The starting design is a 124-residue nanobody (VHH), modelled with all three of its CDR loops against a YcfA-like protein.

Target sequence: MSKLSICDSKTMIKILMLLGFKELRQKGSHKFFINDKGLTTVIPVHNEDLTRGLIRKILKDINITIDEYEKLKKSI

Starting nanobody: EVQLVESGGGVVQPGRSLRLSCAASGFTFKDSFMHWVRQAPGKGLEWIGNIEVLGRTGYNPSLKSLVTISRDDSTNTLYLQMNSLRAEDTAIYYCARSGGYGGFRYNFGDFDSWGKGTLVTVSS

Predicted complex (target, then binder):
Amino acid sequence: MSKLSICDSKTMIKILMLLGFKELRQKGSHKFFINDKGLTTVIPVHNEDLTRGLIRKILKDINITIDEYEKLKKSI
Amino acid sequence: EVQLVESGGGVVQPGRSLRLSCAASGFTFKDSFMHWVRQAPGKGLEWIGNIEVLGRTGYNPSLKSLVTISRDDSTNTLYLQMNSLRAEDTAIYYCARSGGYGGFRYNFGDFDSWGKGTLVTVSS
């Protein structure tokens, strides 16, 4: 069972793009992403470390497991 | 130079199975969404399905029971398995890469690289 490691906004955006997400729009301090299945998530604009709570929410939004996230993170 | 080369086409009898291959080079295959698309004579392009970076697949609902897409990242090869072939499956079959990361499955404008295609003719 993989432990959830921290990443910053730039890294999470790269992961989203590997998973087929594209930026839909930016609203204030947040960027909205969508994929071709209609899943959406929101990433802070400022490039700083994301909290573990926010990372867990994003992974749930995009329907990937912690193991899949850790695998993708290592491939970057 | 991005290159996609389809192979495995030919003439097959109805009811038979056929596996097409797509050899990829010139890009990081493992990081790309790959797609199969076909064009029957006199018809428009029809999206067959894709395979994503994590290996998840998506299929055109009308073809889902007849096709399986797989990838081998160690040989940079994309596959399309087709079963129970019918005359209506006669088409040129193309592999394609989505532009950037991913791409929308029904937006062919997002596909930035295409092979030349391989012809499959289903005839008795």

Every structure and every effect on binding described here is computed rather than measured. Residues are numbered sequentially along each chain, not by an antibody scheme.

In the binder's CDR1, Asp31 rests on target Leu18, and Phe33 on target Leu19 and Gly20. In CDR2, Leu54 nestles against the target's helical residues Leu19, Glu68 and Leu72. Binder Arg56 forms a salt bridge with target Glu68 and a hydrogen bond to the backbone of target Asn63, while binder Glu52 pairs with target Lys37, close to the like-charged Asp36. In CDR3, Tyr101 lies against target Met17, and Phe104 against target Lys22, Asn35 and Asp36.

Each candidate mutates the best binder so far, called the parent, and is compared with it.

## Candidate 1

Is the L54R, G102Y, F104W variant worth pursuing for binding?

Prediction: No, it binds far worse.

The model cannot place this binder reliably, so its contacts are unknown. Arginine brings a charge to where binder Leu54 meets two target leucines, and both CDR3 mutations add bulk. Any of the three could be responsible, and none is kept.

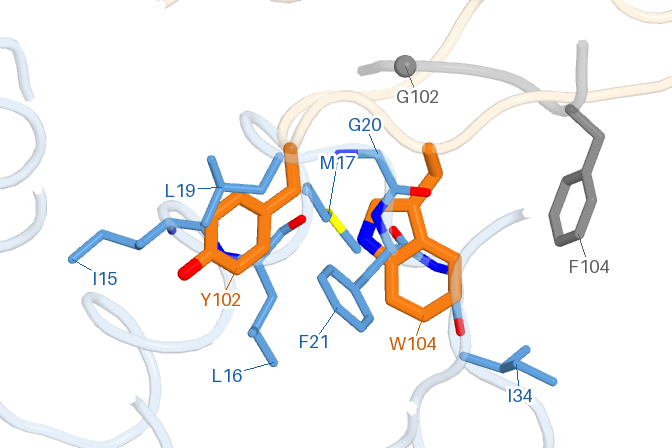
F104W and G102Y, overlaid on the parent's pose near target Met17, Gly20 and Lys22, with old side chains gray, new ones orange and target residues blue. The close-ups each come from a single predicted structure, whose polar contacts are dashed; the text goes by what most predictions agree on, which may be fewer bonds.

## Candidate 2

Is L54V with F104Y expected to enhance or reduce affinity?

Prediction: It is expected to reduce it greatly.

Both mutations look conservative, yet no dependable pose emerges. Valine is shorter than leucine and may fail to reach target Leu19 and Leu72, though tyrosine's extra hydroxyl could also interfere. The starting design remains the parent.

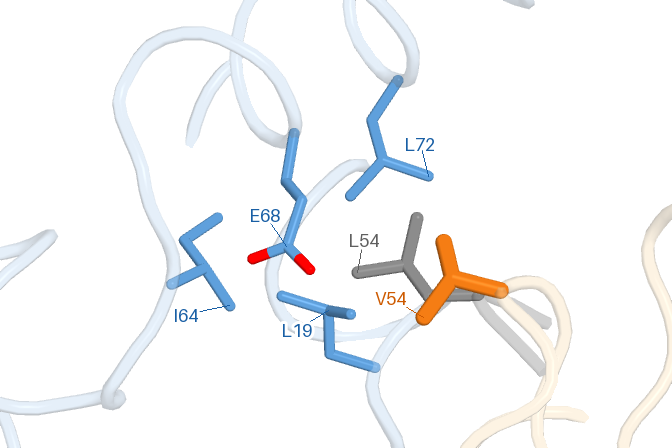
L54V, overlaid on the parent's pose beside target Leu19, Ile64, Glu68 and Leu72.

## Candidate 3

Frankly, is G103N with F104H bad news for binding?

Prediction: No, it is neutral news.

Binder Asn103 loses glycine's faint touch on target Asp36, and His104 only grazes that residue. Giving up the phenylalanine's packing costs little, which suggests that this ring is not a main anchor. With no gain, the parent stays.

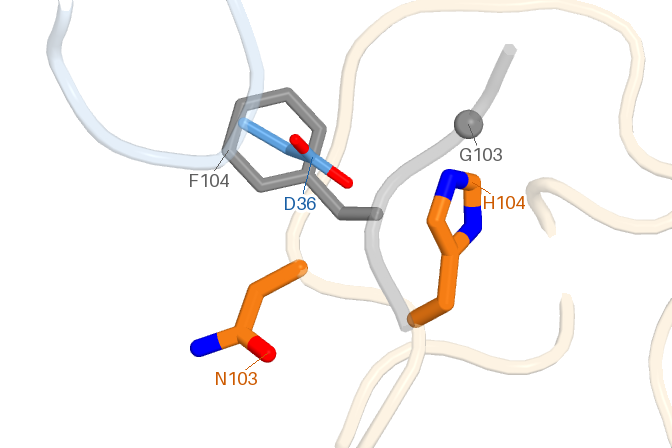
F104H and G103N near target Asp36, with the parent overlaid on the new pose.

## Candidate 4

Is the D31L, G58N variant worth pursuing?

Prediction: Yes, it binds better.

Binder Leu31 sits on target Leu18 as aspartate does, but offers it a nonpolar partner. Binder Asn58 adds a hydrogen bond to target Lys37, where glycine has no lasting contact. Either change could supply the gain, and both pass into the new parent.

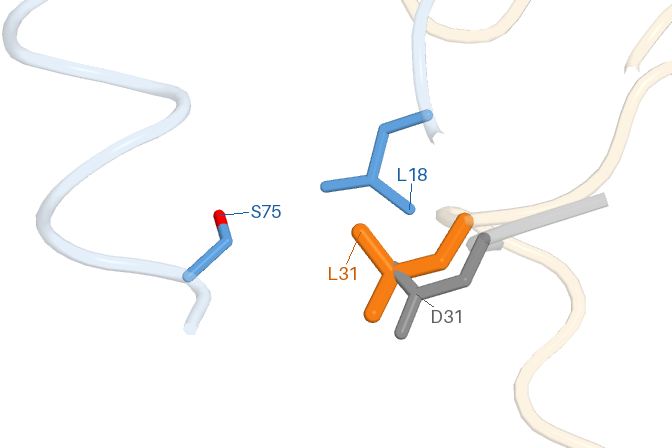
D31L beside target Leu18 and Ser75.

## Candidate 5

Should E52D, L54F and R56K together raise or lower affinity?

Prediction: They should lower it sharply.

Each mutation preserves charge or hydrophobicity, but the binder no longer settles into a convincing pose. The parent's salt bridges to target Lys37 and Glu68, and its fit against target Leu19 and Leu72, probably depend on side-chain length and shape too. The parent is retained.

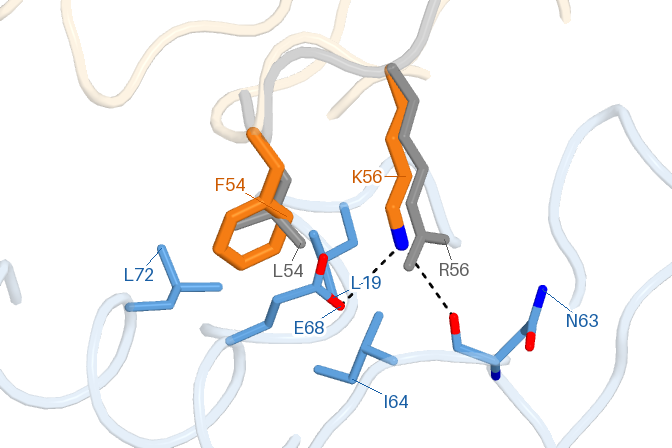
L54F and R56K among target Leu19, Asn63, Glu68 and Leu72.

## Candidate 6

Does N58Y with G100V spell trouble for binding?

Prediction: No, binding stays about the same.

Binder Tyr58 leans on target Lys37 instead of hydrogen bonding to it, perhaps an even trade. Binder Val100, like glycine, just brushes target Met17. Elsewhere, binder Leu54 gains contact with target Ile64, while binder Glu52 comes near the negative charge of target Asp36. Neither mutation is carried forward.

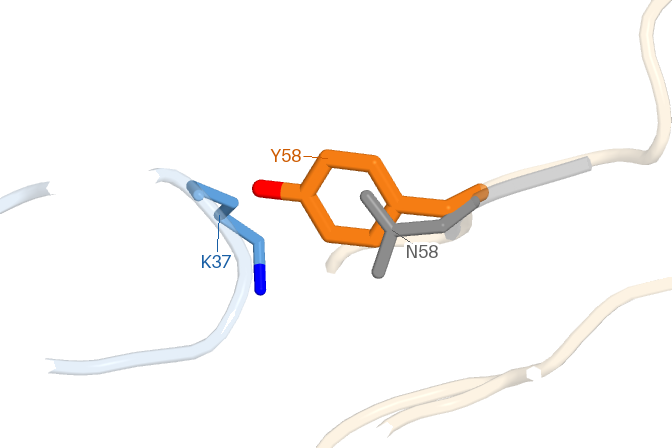
N58Y beside target Lys37.

## Candidate 7

Is the G99K, Y101N, G102I variant worth taking further?

Prediction: Yes, it binds more strongly.

In the parent, Tyr101 only skims target Met17, Gly20 and Phe21. The smaller Asn101 makes a hydrogen bond to the backbone of target Leu18, and the backbone of binder Gly103 gains one to target Asp36. Binder Lys99 and Ile102 have no persistent target contact but may reshape the loop, so the credit cannot be assigned. All three mutations join the parent.

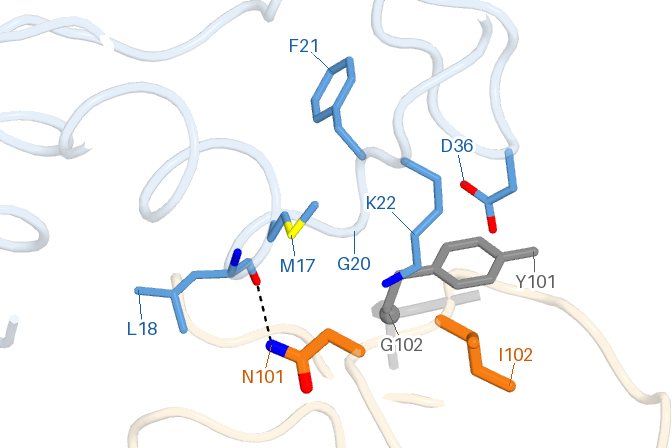
Y101N and G102I near target Met17, Leu18, Gly20 and Asp36.

## Candidate 8

Are L54K, N101I and F104W expected to strengthen or weaken binding?

Prediction: They are expected to weaken it severely.

There is no trustworthy pose to inspect. Chemically, Lys54 would put a charge against the target's leucines, Ile101 cannot make asparagine's side-chain hydrogen bond, and Trp104 needs more room near target Asp36 and Lys37. The parent is unchanged.

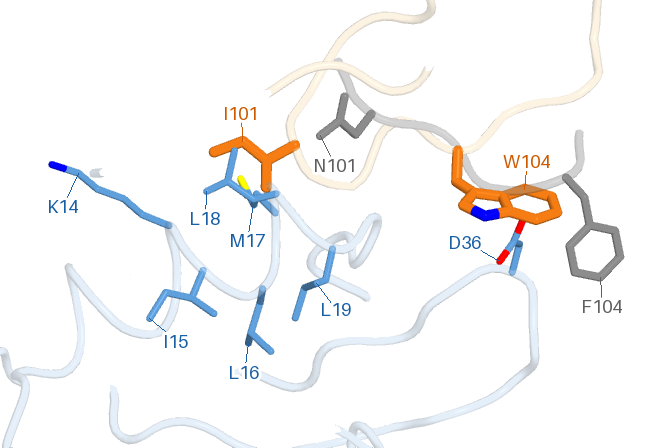
F104W and N101I, overlaid on the parent's pose near target Met17, Leu18 and Asp36.

## Candidate 9

In plain terms, is L31V with E52D bad news for binding?

Prediction: Yes, binding suffers.

Binder Val31 still meets target Leu18, but Asp52 loses the salt bridge to target Lys37. Aspartate is one methylene shorter than glutamate, so insufficient reach is the likelier cause, although the pair is not separated. Both mutations are dropped.

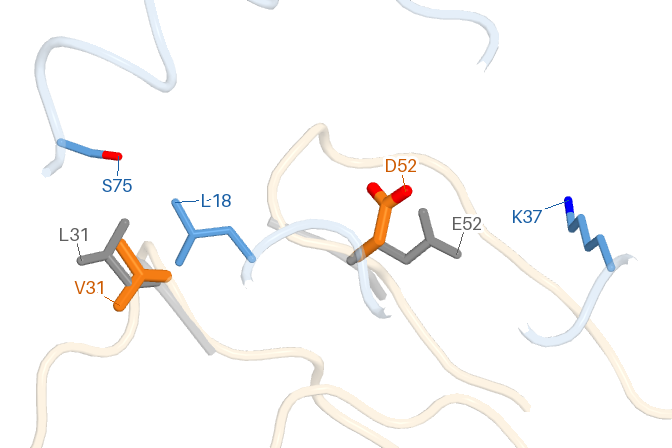
L31V and E52D with target Leu18, Lys37 and Ser75.

## Candidate 10

Does the L31N, S98P variant merit pursuing?

Prediction: Yes, it binds better.

The contacts do not explain this. Binder Asn31 stays against target Leu18, position 98 has no stable target contact before or after, and binder Asn58 even loses its hydrogen bond to target Lys37. Proline restricts the backbone and might steady the base of CDR3. This candidate becomes the parent.

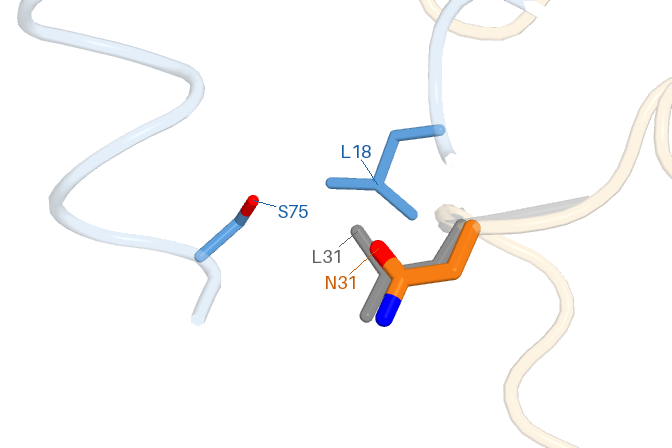
L31N beside target Leu18 and Ser75.

## Candidate 11

Is N101Y with G109H likely to enhance or reduce affinity?

Prediction: It is likely to reduce it greatly.

Binder Tyr101 lies on target Met17 and Leu18 but gives up the hydrogen bond to the latter's backbone, and binder His109 finds no regular partner. Binder Gly103 loses its hydrogen bond to target Asp36, and binder Arg105 its packing there. Restoring the bond from binder Asn58 to target Lys37 apparently cannot offset this disturbance of CDR3, and the parent stands.

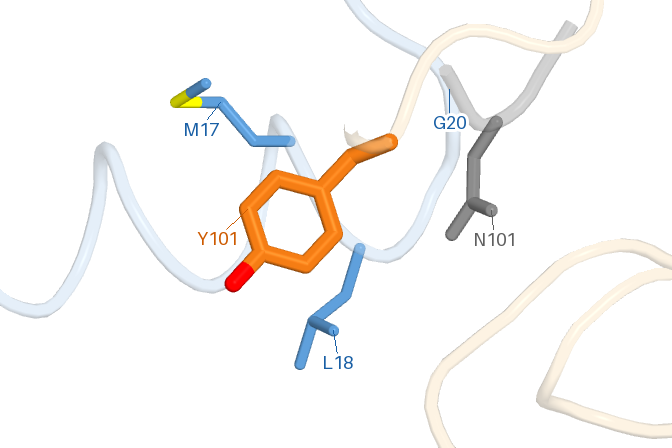
N101Y near target Met17, Leu18 and Gly20.

## Candidate 12

Honestly, is L54A with G100P bad for binding?

Prediction: Yes, binding suffers badly.

The model finds no reliable placement. Alanine removes most of the side chain that fits against target Leu19, Glu68 and Leu72, while proline in place of a flexible glycine may distort CDR3. Neither is kept.

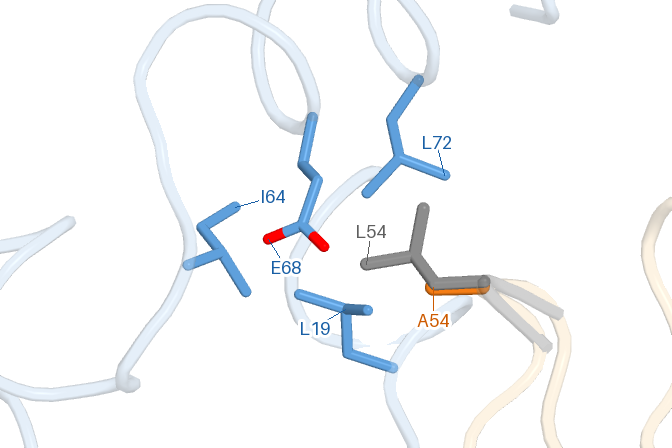
L54A, overlaid on the parent's pose beside target Leu19, Ile64, Glu68 and Leu72.

## Candidate 13

Is the G103D, R105L variant worth pursuing for binding?

Prediction: No, it binds much more weakly.

Binder Asp103 keeps the backbone hydrogen bond to target Asp36 but presses a negative charge against it. Meanwhile, binder Leu105 loses the contact that the positive arginine makes with that same residue. Poorer charge matching is a plausible explanation, and the parent stays.

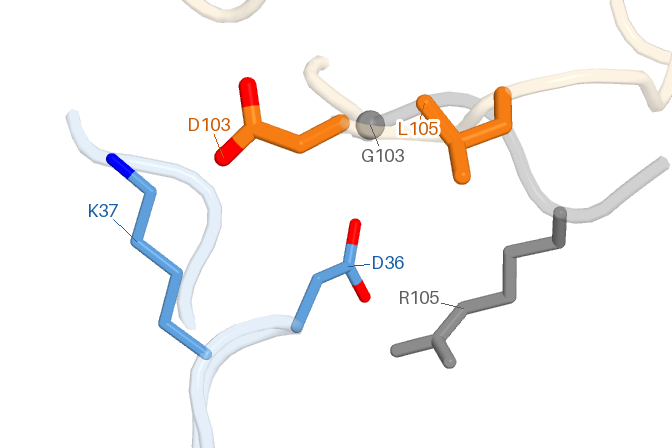
G103D and R105L near target Asp36 and Lys37.

## Candidate 14

Should P98S with N101Y raise or lower affinity?

Prediction: It should lower it substantially.

Both mutations restore starting residues. Binder Tyr101 now lies against target Asp36 and Lys37, without the bond to target Leu18, and binder Arg105 loses its hold on Asp36. Binder Ser98 makes no lasting target contact, so any effect it has is probably indirect. The parent keeps Pro98 and Asn101.

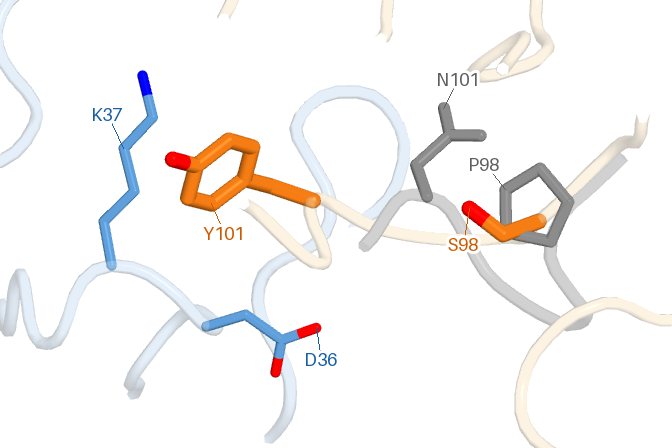
N101Y and P98S with target Asp36 and Lys37, the parent overlaid on the new pose.

## Candidate 15

Is E52Y with N101Y bad news for binding?

Prediction: Yes, binding falls steeply.

No credible pose is found. The pair removes both the charge that pairs with target Lys37 and the amide that bonds to target Leu18, and two bulky rings seem to be poor substitutes. The parent is retained.

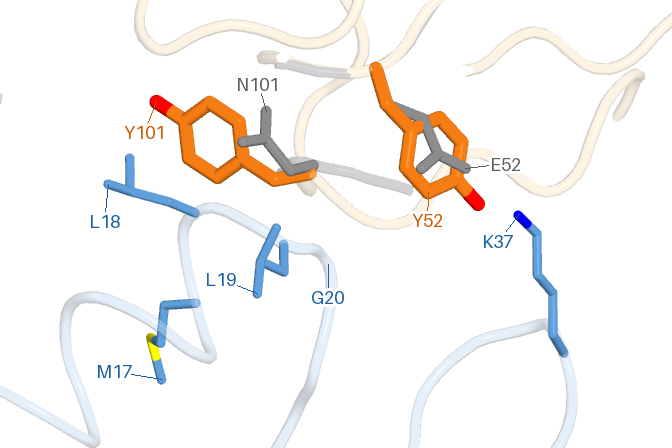
N101Y and E52Y, overlaid on the parent's pose near target Met17, Leu18 and Lys37.

## Candidate 16

Is the N31D, R56K, I102G variant worth taking further?

Prediction: No, it binds far worse.

Binder Lys56 loses arginine's links to target Glu68 and Asn63 and sits near the like-charged target Lys37, which looks like the main cost. Binder Asp31 still meets target Leu18, and binder Gly102 only grazes the target. Elsewhere, binder Arg105 leaves target Asp36, while binder Lys30 gains a hydrogen bond to the backbone of target Ser75. Nothing is carried forward.

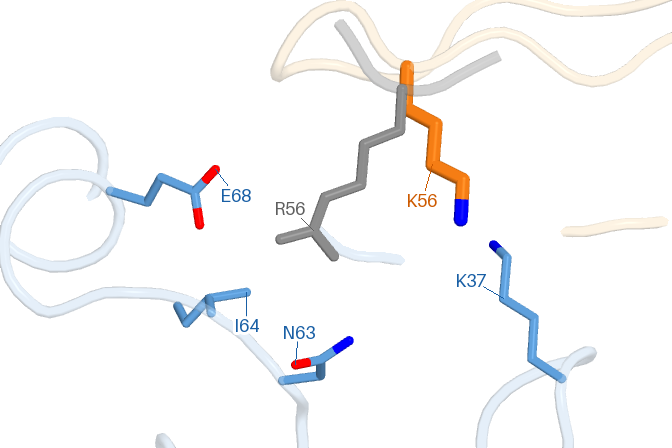
R56K among target Lys37, Asn63, Ile64 and Glu68.

## Candidate 17

Are R56K, K99Q and G103V expected to enhance or reduce affinity?

Prediction: They are expected to reduce it sharply.

Binder Lys56 again trades two polar links for proximity to target Lys37, and binder Arg105 again loses target Asp36. Binder Gln99 has no stable contact, and Val103 preserves the backbone hydrogen bond. The repetition suggests that lysine cannot replace arginine's broad guanidinium group, which can engage two partners at once. The parent stands.

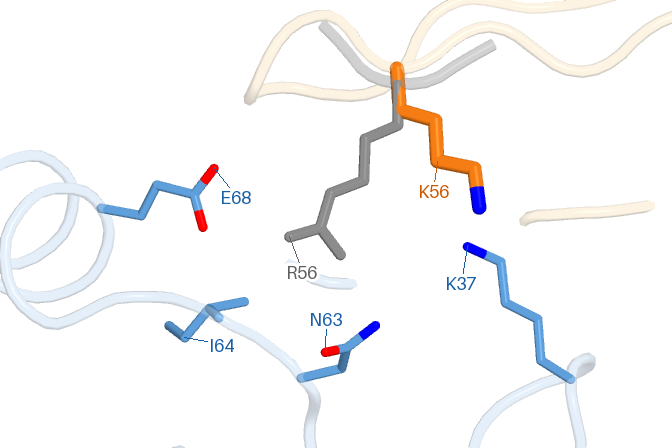
R56K with target Lys37, Asn63, Ile64 and Glu68.

## Candidate 18

Frankly, does N31R with R56Y hurt binding?

Prediction: Yes, it hurts a great deal.

Binder Tyr56 touches and hydrogen bonds to target Glu68, but the salt bridge and the bond to target Asn63 are gone. Binder Arg31 stays on target Leu18 and adds a hydrogen bond to the backbone of target Ser75, seemingly too little to compensate. Both mutations are dropped.

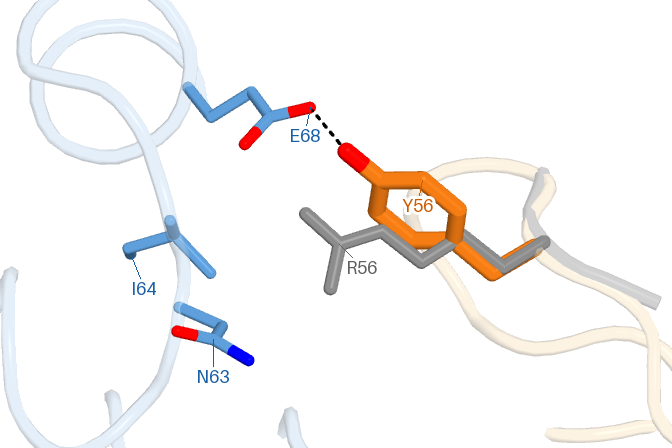
R56Y beside target Asn63, Ile64 and Glu68.

## What the predictions favor

The best design is candidate 10, which builds on candidates 4 and 7. It differs from the start by D31N, G58N, S98P, G99K, Y101N and G102I. It is predicted to bind far better, and its interface is modelled with confidence.

Final nanobody: EVQLVESGGGVVQPGRSLRLSCAASGFTFKNSFMHWVRQAPGKGLEWIGNIEVLGRTNYNPSLKSLVTISRDDSTNTLYLQMNSLRAEDTAIYYCARPKGNIGFRYNFGDFDSWGKGTLVTVSS

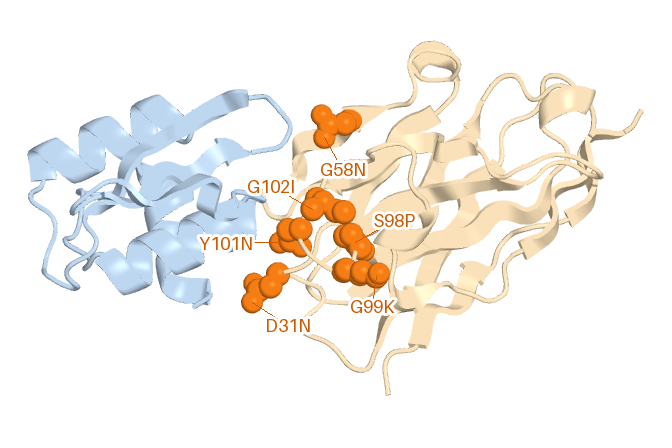
The whole final complex, with the target pale blue, the binder pale orange and side chains that differ from the start as orange spheres.

The predictions favor keeping three CDR2 side chains: Glu52, long enough to reach target Lys37; Leu54, a medium-sized hydrophobe against target Leu19 and Leu72; and Arg56, linking target Glu68 to the backbone of Asn63. Every candidate that alters one fares worse, even with a similar residue, although each carries other mutations too.

In CDR3, they favor a compact hydrogen-bonding Asn101 for the backbone of target Leu18, with the Gly103 backbone and Arg105 meeting target Asp36 and Pro98 possibly supporting the loop. In CDR1, position 31 stays on target Leu18 with varied side chains, while Phe33 covers target Leu19 and Gly20 but is never tested.

The changes they discourage in the binder are shortening or neutralizing Glu52, charging or resizing Leu54, replacing Arg56 with lysine or tyrosine, putting a bulky hydrophobic side chain at 101, and placing an acid at 103, next to target Asp36.